The target was the chemotaxis phosphatase CheX-like domain-containing protein from Bacillales.

Target sequence: MASSTAEKQHSKAITLLLNGTNASMKNIIPLQHNTGKAEMQGNTFSMEYGVLIGITGDVGGKLVLSGHSNTFRAIGKAMFGMPLEDDMLPSFSGELGNMIAGGLSTFISANEVHINITAPTLLQGNTVISGYKLAIKVTTAFEQAGDLSVYLMLD

Starting nanobody, numbered sequentially along the chain: QVQLQESGGGLVQPGGSLRLSCAASGFTIGTNPMSWVRQAPGEGREWVSSILPFFGTKYYADSVKGRFTIARDNVKNTLYLLMDSLKSDDTAVYYCARREYGKRELSWGQGTQVTVSS

Modelled complex:
């Protein structure tokens, strides 16, 4: 009984956060896209470039946006028409993460779920992530920019 | 209804200064990425500067770095471009621009003419 209730709460939280993140990305990134299937992650996952944002409040966890640095560059160019030089990339990547997480927060507040978003943390180099109870990966292919993967990690 | 209204352009001598303003309505400047673009006669639109939401990170085209400053006033919901050390190459119509979320195209105002006489 209690285990089944906890499983339903996790499933609802996952669905709400994934739907909100996808809706936020669609609104923010002005590129045609195809979103793949959700993929359960094992005990660890790895990446070479991404942005980590903490989620607290009614639901706890982390949101990670991962992709090639050139994908982030192309997204910035699409959003603003501006060339991103290498020294601009870290600050833009953090801002993109913050915009997407802010949109997620707005989306889920319509379902009476309230969260707080932490300042973004840039992840660079061969990074291995662990210590979560559950992690789901969804990859979206943006035309002209490439793949952006969203990892949703729940406590 | 979103509206952008640029003002503050004019005729100025080389080395002079101008402050452009863009009054926005129908959305909040502080939560939207905002840009200045310009268009010289017979040319396409050229990106000049952007300010990102939340942190207010500012970006500039190489041609204007060190001379132009983008700023915003969230209370007045107004975007500014402070232009110093103006050159004849800065002559253009200047537009305040933003991308409406969910849209691909930029929205802009009517523009304000800046003319730097050589």
């Amino acid at each position: 009984m209690a285990s089944s209730t906890a499983e339903k709460q996790h499933s609802k939280a996952i669905t709400l956060l994934l739907n909100g993140t996808n809706a936020s990305m669609k609104n923010i990134i002005p590129l045609q896209h195809n979103t793949g299937k959700a993929e359960m992650q094992g005990n660890t996952f790895s990446m070479e470039y991404g942005v980590l944002i903490g989620i607290t409040g009614d639901v706890g966890g982390k949101l990670v946006l991962s992709g090639h640095s050139n994908t982030f560059r192309a997204i910035g160019k699409a959003m603003f028409g501006m060339p991103l030089e290498d020294d601009m990339l870290p600050s833009f990547s953090g801002e993109l993460g913050n915009m997407i997480a802010g949109g997620l927060s707005t989306f889920i507040s319509a379902n009476e779920v309230h969260i707080n978003i932490t300042a973004p943390t840039l992840l660079q180099g061969n990074t291995v992530i662990s210590g979560y109870k559950l992690a789901i990966k969804v990859t979206t292919a943006f035309e002209q920019a490439g793949d952006l993967s969203v990892y949703l990690m729940l406590d | 209804q979103v509206q952008l209204q640029e003002s503050g352009g004019g005729l100025v001598q080389p080395g002079g200064s101008l402050r452009l303003s863009c009054a926005a309505s129908g959305f909040t400047i502080g939560t939207n990425p905002m840009s200045w673009v310009r268009q010289a006669p017979g040319e396409g639109r050229e990106w000049v500067s952007s300010i990102l939401p939340f942190f207010g990170t500012k970006y500039y085209a190489d041609s204007v770095k060190g001379r132009f400053t983008i700023a915003r006033d969230n209370v007045k919901n107004t975007l500014y471009l402070l232009m110093d050390s103006l050159k004849s190459d800065d002559t253009a119509v200047y537009y305040c621009a933003r991308r409406e979320y969910g849209k691909r195209e930029l929205s802009w105002g009517q523009g304000t003419q800046v003319t730097v006489s050589s």

All structures and binding effects described here were predicted by computation, and none was measured.

The first design carried Pro53Asn in the nanobody's CDR2, where the proline had rested against target Met99. The substitution was expected to reduce affinity relative to the starting sequence, which remained the working design. No reliable binding pose emerged. A polar, more flexible asparagine may have been a poor replacement for a rigid, nonpolar ring beside methionine.

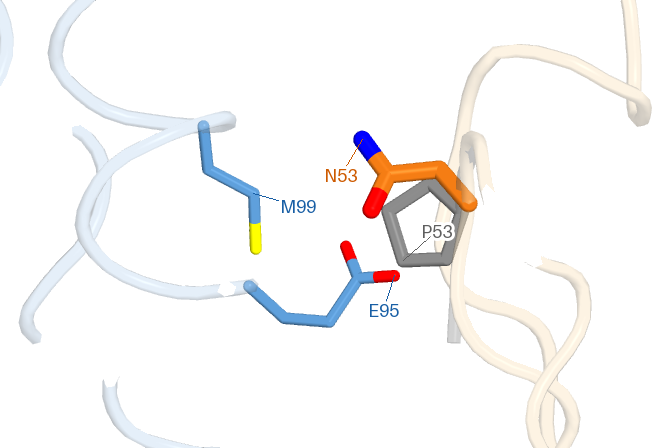
Pro53Asn is shown near target Glu95 and Met99, with the old side chain gray, the new one orange and target residues blue. Here and below, any dashes link polar atoms that lie close in one sampled model; the description keeps to bonds found in a majority of the models.

Leu106Gln changed a CDR3 residue that had no consistent contact with the target. Predicted affinity fell, and the leucine was kept. The variant could not be placed with confidence, and direct contacts did not explain the loss.

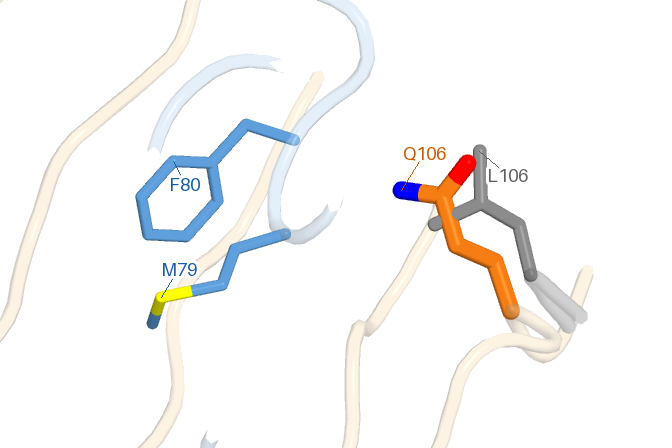
Leu106Gln is laid onto the earlier design's pose, with target Met79 and Phe80.

The next design paired Pro33Ile in CDR1 with Tyr101Arg in CDR3. Pro33 had touched target Phe80, while Tyr101 had lain against target Asn27 and Ile28. Together the substitutions were expected to reduce affinity, and neither was retained. The complex was too uncertain to assign new contacts. A changed CDR1 shape or a charge beside the nonpolar Ile28 could have been responsible.

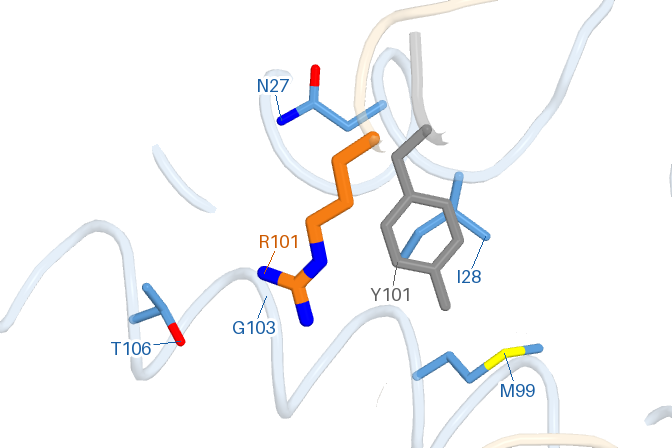
Tyr101Arg is shown with target Asn27, Ile28, Met99, Gly103 and Thr106.

Leu52Gly and Arg104Lys were tried together. In CDR2, Leu52 had packed against target Phe80 and Glu95, and in CDR3, Arg104 had met target loop residues Pro30 and Gln32. Lower affinity was predicted, so the working design stood. No dependable pose was found. Glycine plausibly left a gap where the leucine had been, although the lysine could also have contributed.

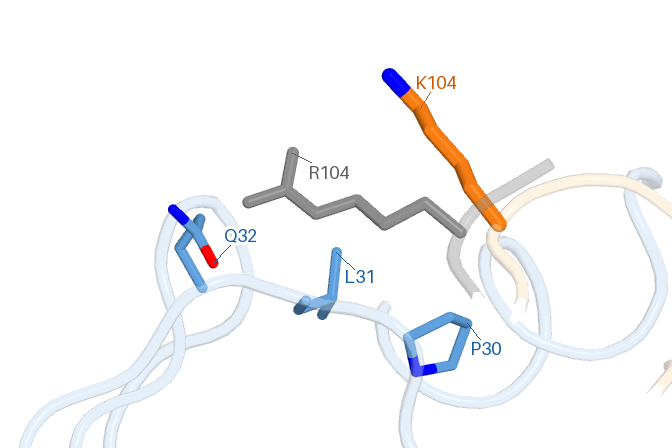
Arg104Lys appears beside target Pro30, Leu31 and Gln32.

Thr57Asp replaced a CDR2 threonine that had formed a hydrogen bond with target Glu95. This was expected to reduce affinity sharply and was discarded. The binding geometry was unresolved, but the chemistry suggested a cause: a hydroxyl can donate a hydrogen bond to glutamate, whereas aspartate normally cannot and brings a repelling negative charge.

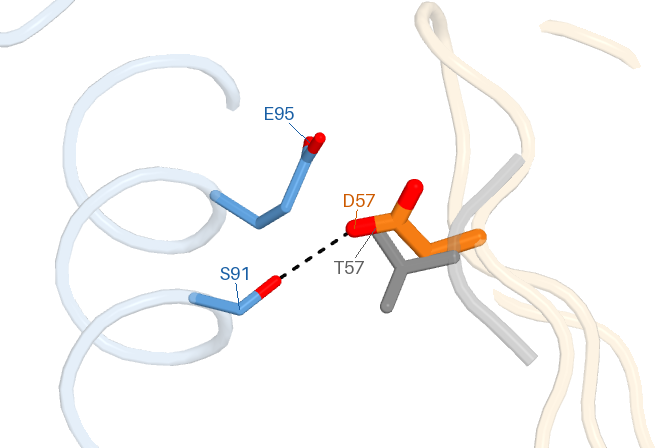
Thr57Asp is drawn with target Ser91 and Glu95.

Pro53His returned to the CDR2 proline that sat against target Met99. The computed effect was a reduction in affinity, and proline stayed. As with asparagine, the model gave no trustworthy pose. Losses with two differently shaped polar residues suggested that proline's backbone constraint or its nonpolar surface mattered here.

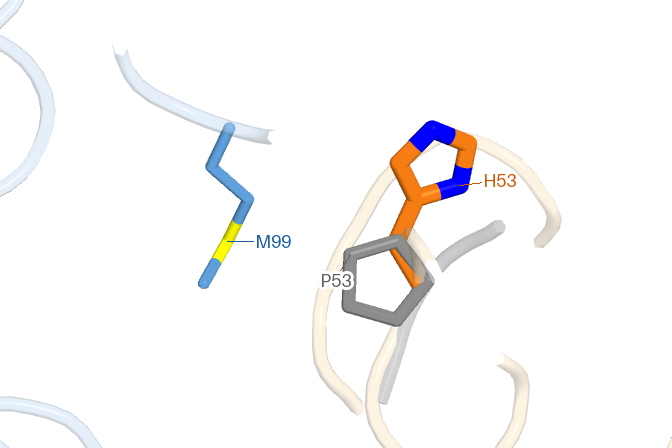
Pro53His is superimposed on the earlier design's pose, next to target Met99.

Another design combined Leu52Met and Phe55Leu in CDR2. Leu52 had contacted target Phe80 and Glu95, while Phe55 had leaned on target Glu95 and Pro120 and made a backbone hydrogen bond to Glu95. The pair was expected to enhance affinity, and both entered the working design.

Met52 kept the leucine's partners, Leu55 only grazed Glu95, and binder Phe54 lost its contact with target Met99. This sparser contact did not readily explain the gain. The flexible methionine may have fitted better against Phe80, but neither substitution was tested alone.

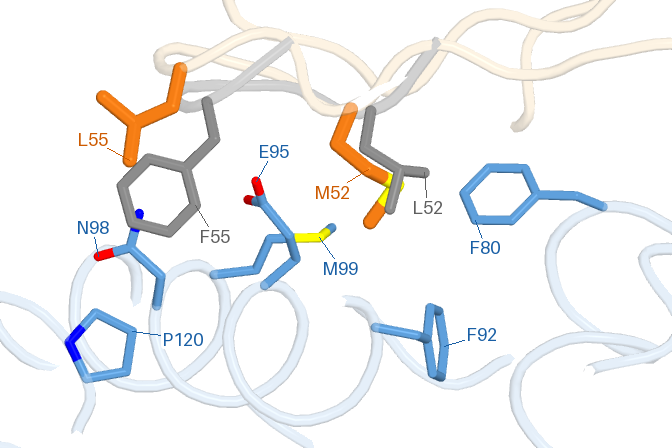
Leu52Met and Phe55Leu are shown among target Phe80, Phe92, Glu95, Asn98, Met99 and Pro120.

Arg99Val altered a CDR3 arginine that, in the working design, lay against target Pro30 and Met79 and formed hydrogen bonds with the target backbone at Ala78 and Met79. A large drop in affinity was predicted, and the arginine was kept. The variant had no convincing pose. Valine presumably lacked the reach for that packing, and its side chain offered no donors for backbone carbonyls.

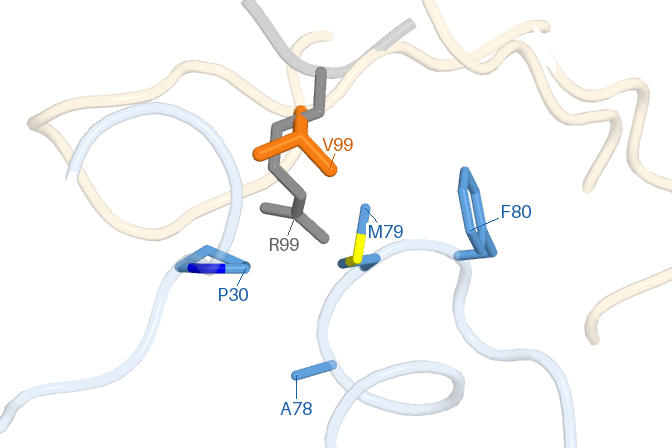
Arg99Val is seen with target Pro30, Ala78, Met79 and Phe80.

Met52Tyr put an aromatic ring at the CDR2 position that touched target Phe80 and Glu95. It was expected to reduce affinity greatly, so methionine remained. New contacts could not be assigned reliably. The site had accommodated leucine and methionine, which suggested that tyrosine was too bulky or rigid for it.

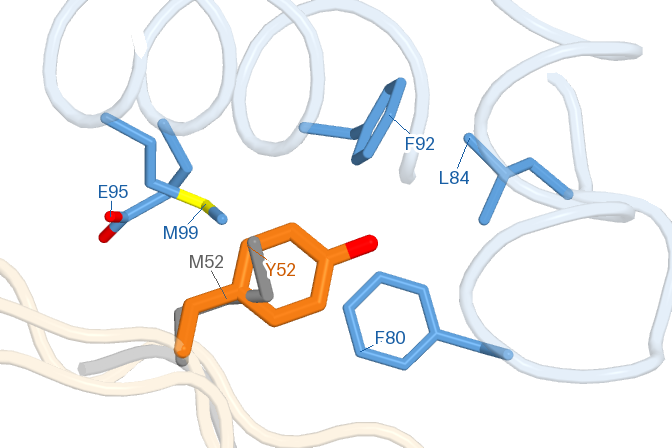
Met52Tyr is shown amid target Phe80, Leu84, Phe92, Glu95 and Met99.

In CDR3, Gly102Glu added a side chain where the glycine's backbone had been hydrogen-bonded to target Asn27, including to its main chain. Modelled affinity declined steeply, and the substitution was dropped. The bound arrangement was uncertain. Glutamate may have crowded this close approach or disfavored a loop shape that glycine adopted easily.

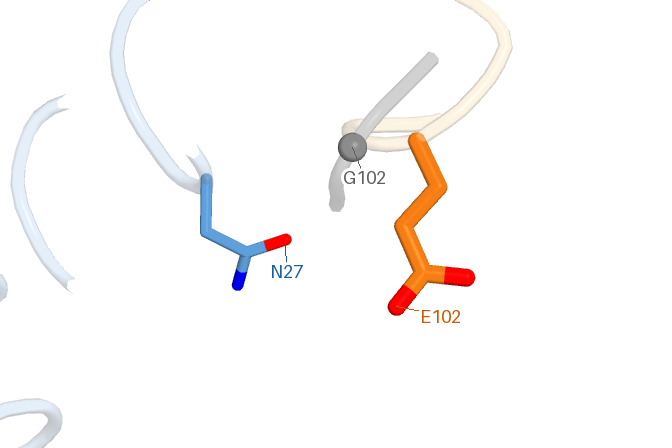
Gly102Glu is drawn beside target Asn27.

Tyr101Thr shortened the neighboring CDR3 residue, which in the working design spanned target Asn27, Ile28 and Met99. Reduced affinity was expected, and tyrosine was retained. Thr101 reached only Asn27. Elsewhere, binder Trp47 and Ser50 gained contact with target Phe80, while binder Trp47, Tyr59 and Arg104 lost target Pro83, Met82 and Gln32, respectively. The small side chain probably left nonpolar surface uncovered and let the interface shift.

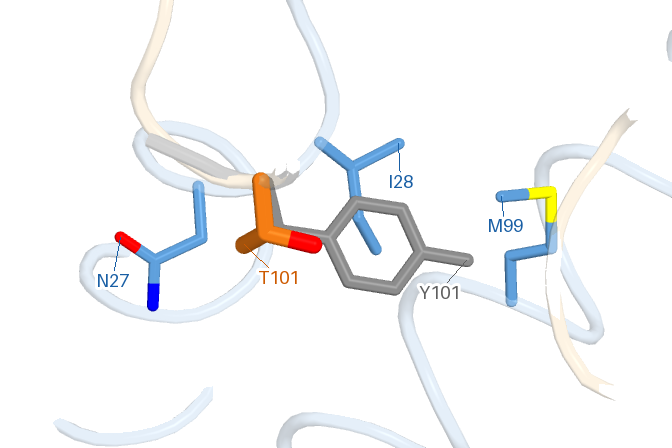
Tyr101Thr appears with target Asn27, Ile28 and Met99.

Tyr59Phe removed a hydroxyl from CDR2. The tyrosine had packed against target Met82, Met88 and Ser91, with hydrogen bonds to the Ser91 side chain and the backbone of Ser91 and Phe92. The change was expected to enhance affinity and was carried forward. Phe59 gave up the hydrogen bonds but kept the packing and extended it to target Phe92. This largely hydrophobic patch seemed to suit a plain ring, perhaps because the hydroxyl's bonds had not repaid the cost of taking it out of water.

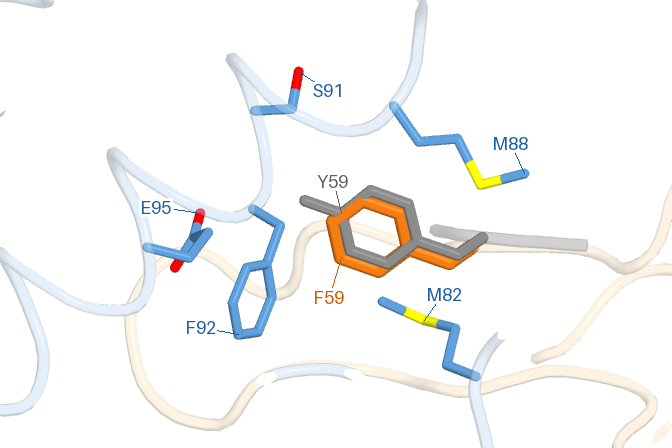
Tyr59Phe is shown with target Met82, Met88, Ser91, Phe92 and Glu95.

Asn32Asp in CDR1 came together with Lys58Thr in CDR2, and neither original residue had touched the target consistently. Predicted affinity rose, and both joined the working design. The new residues also made no lasting contact, so the interface offered no explanation. Both made the binder's net charge more negative, but an effect through charge or loop shape remained conjecture.

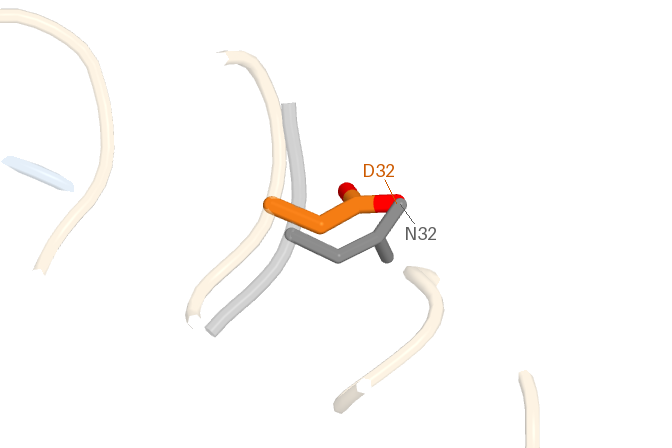
Asn32Asp is shown with no target residue close enough to be drawn.

Gly102Asp and Arg104Leu were combined in CDR3. Gly102 had shared a main-chain hydrogen bond with target Asn27, and Arg104 had stretched along target Pro30, Leu31 and Gln32. This design was expected to reduce affinity and was set aside.

Asp102 preserved the backbone bond, while Leu104 held Pro30 and Leu31 but lost Gln32. Binder Ser50 and Met52 picked up target Phe80 and Phe92, respectively, and binder Arg99 gained a hydrogen bond to the backbone of target Ala78. Leucine's shorter reach or strain from replacing glycine may have outweighed these additions.

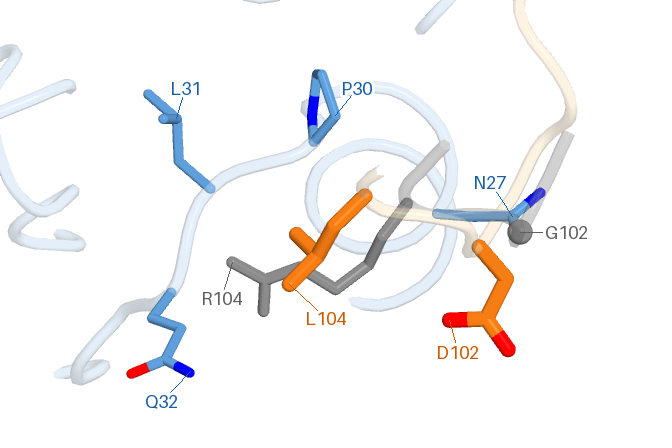
Gly102Asp and Arg104Leu are drawn with target Asn27, Pro30, Leu31 and Gln32.

Arg104Leu was then paired with Ser35Phe in CDR1. Ser35 had only brushed target Phe80, whereas Arg104 had covered target Pro30, Leu31 and Gln32. The prediction was a marked reduction in affinity, and neither was adopted.

Phe35 packed against Phe80, and Leu104 kept only Pro30. Binder Arg99 gained a hydrogen bond to the target's Ala78 backbone but lost Phe80, while binder Tyr101 exchanged target Asn27 for Met99. The new ring may have displaced CDR3, though its effect could not be separated from the leucine's.

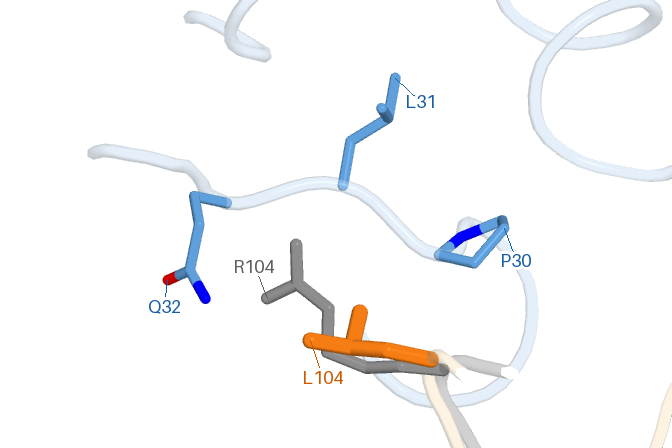
Arg104Leu is seen alongside target Pro30, Leu31 and Gln32.

Met52Tyr was tried with Tyr101Met. Binder Met52 had rested on target Phe80 and Glu95, and binder Tyr101 on target Asn27 and Ile28. The combination was expected to reduce affinity substantially, leaving the working design unchanged. No credible pose was obtained. Met52Tyr alone had already caused a large predicted loss, so crowding there was a likely contributor, while the role of Met101 stayed unclear.

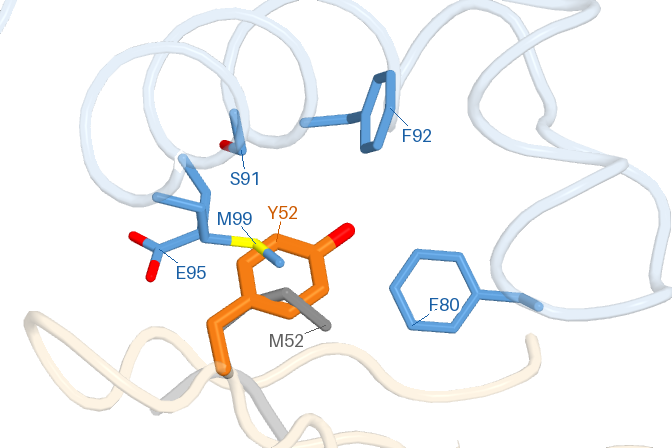
Met52Tyr appears among target Phe80, Ser91, Phe92, Glu95 and Met99.

The best design overall carried Asn32Asp, Leu52Met, Phe55Leu, Lys58Thr and Tyr59Phe. Together these were expected to enhance affinity greatly over the starting nanobody, and the interface was modelled with confidence.

Final sequence: QVQLQESGGGLVQPGGSLRLSCAASGFTIGTDPMSWVRQAPGEGREWVSSIMPFLGTTFYADSVKGRFTIARDNVKNTLYLLMDSLKSDDTAVYYCARREYGKRELSWGQGTQVTVSS

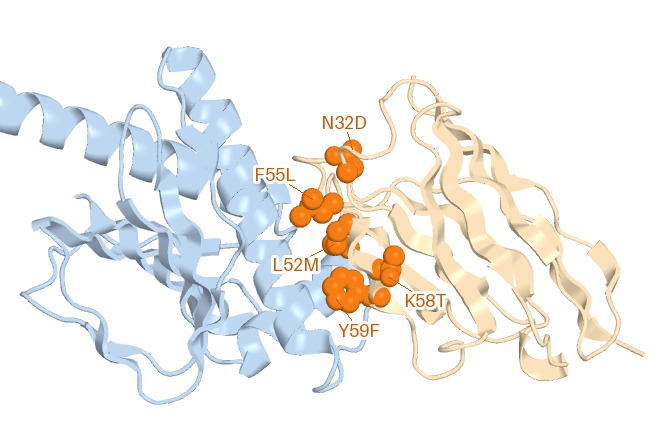
The whole final complex is shown with the target pale blue, the binder pale orange and the side chains that differ from the start as orange spheres.

The predictions favored a binder that covered the target's hydrophobic surface with nonpolar side chains of fitting size. Phenylalanine was preferred to tyrosine at binder position 59, against target Met82, Met88 and Phe92. Position 52 suited a medium-sized, nonaromatic residue such as methionine against target Phe80, which binder Pro33 and framework Trp47 also touched. Proline was favored at position 53 beside target Met99, and a large ring at position 101 over target Asn27 and Ile28.

Among the binder's polar contacts, the predictions favored a neutral hydrogen-bond donor, Thr57, facing target Glu95, and the long Arg99 reaching the target backbone at Met79. They also favored keeping Gly102 against target Asn27 and Arg104 along target Pro30 to Gln32, although Arg104 was never changed alone. The clearest things to avoid in the binder were an acid at position 57 or 102, tyrosine at 52, a short side chain at 99 or 101, a polar replacement for Pro53, and Ser35Phe combined with Arg104Leu.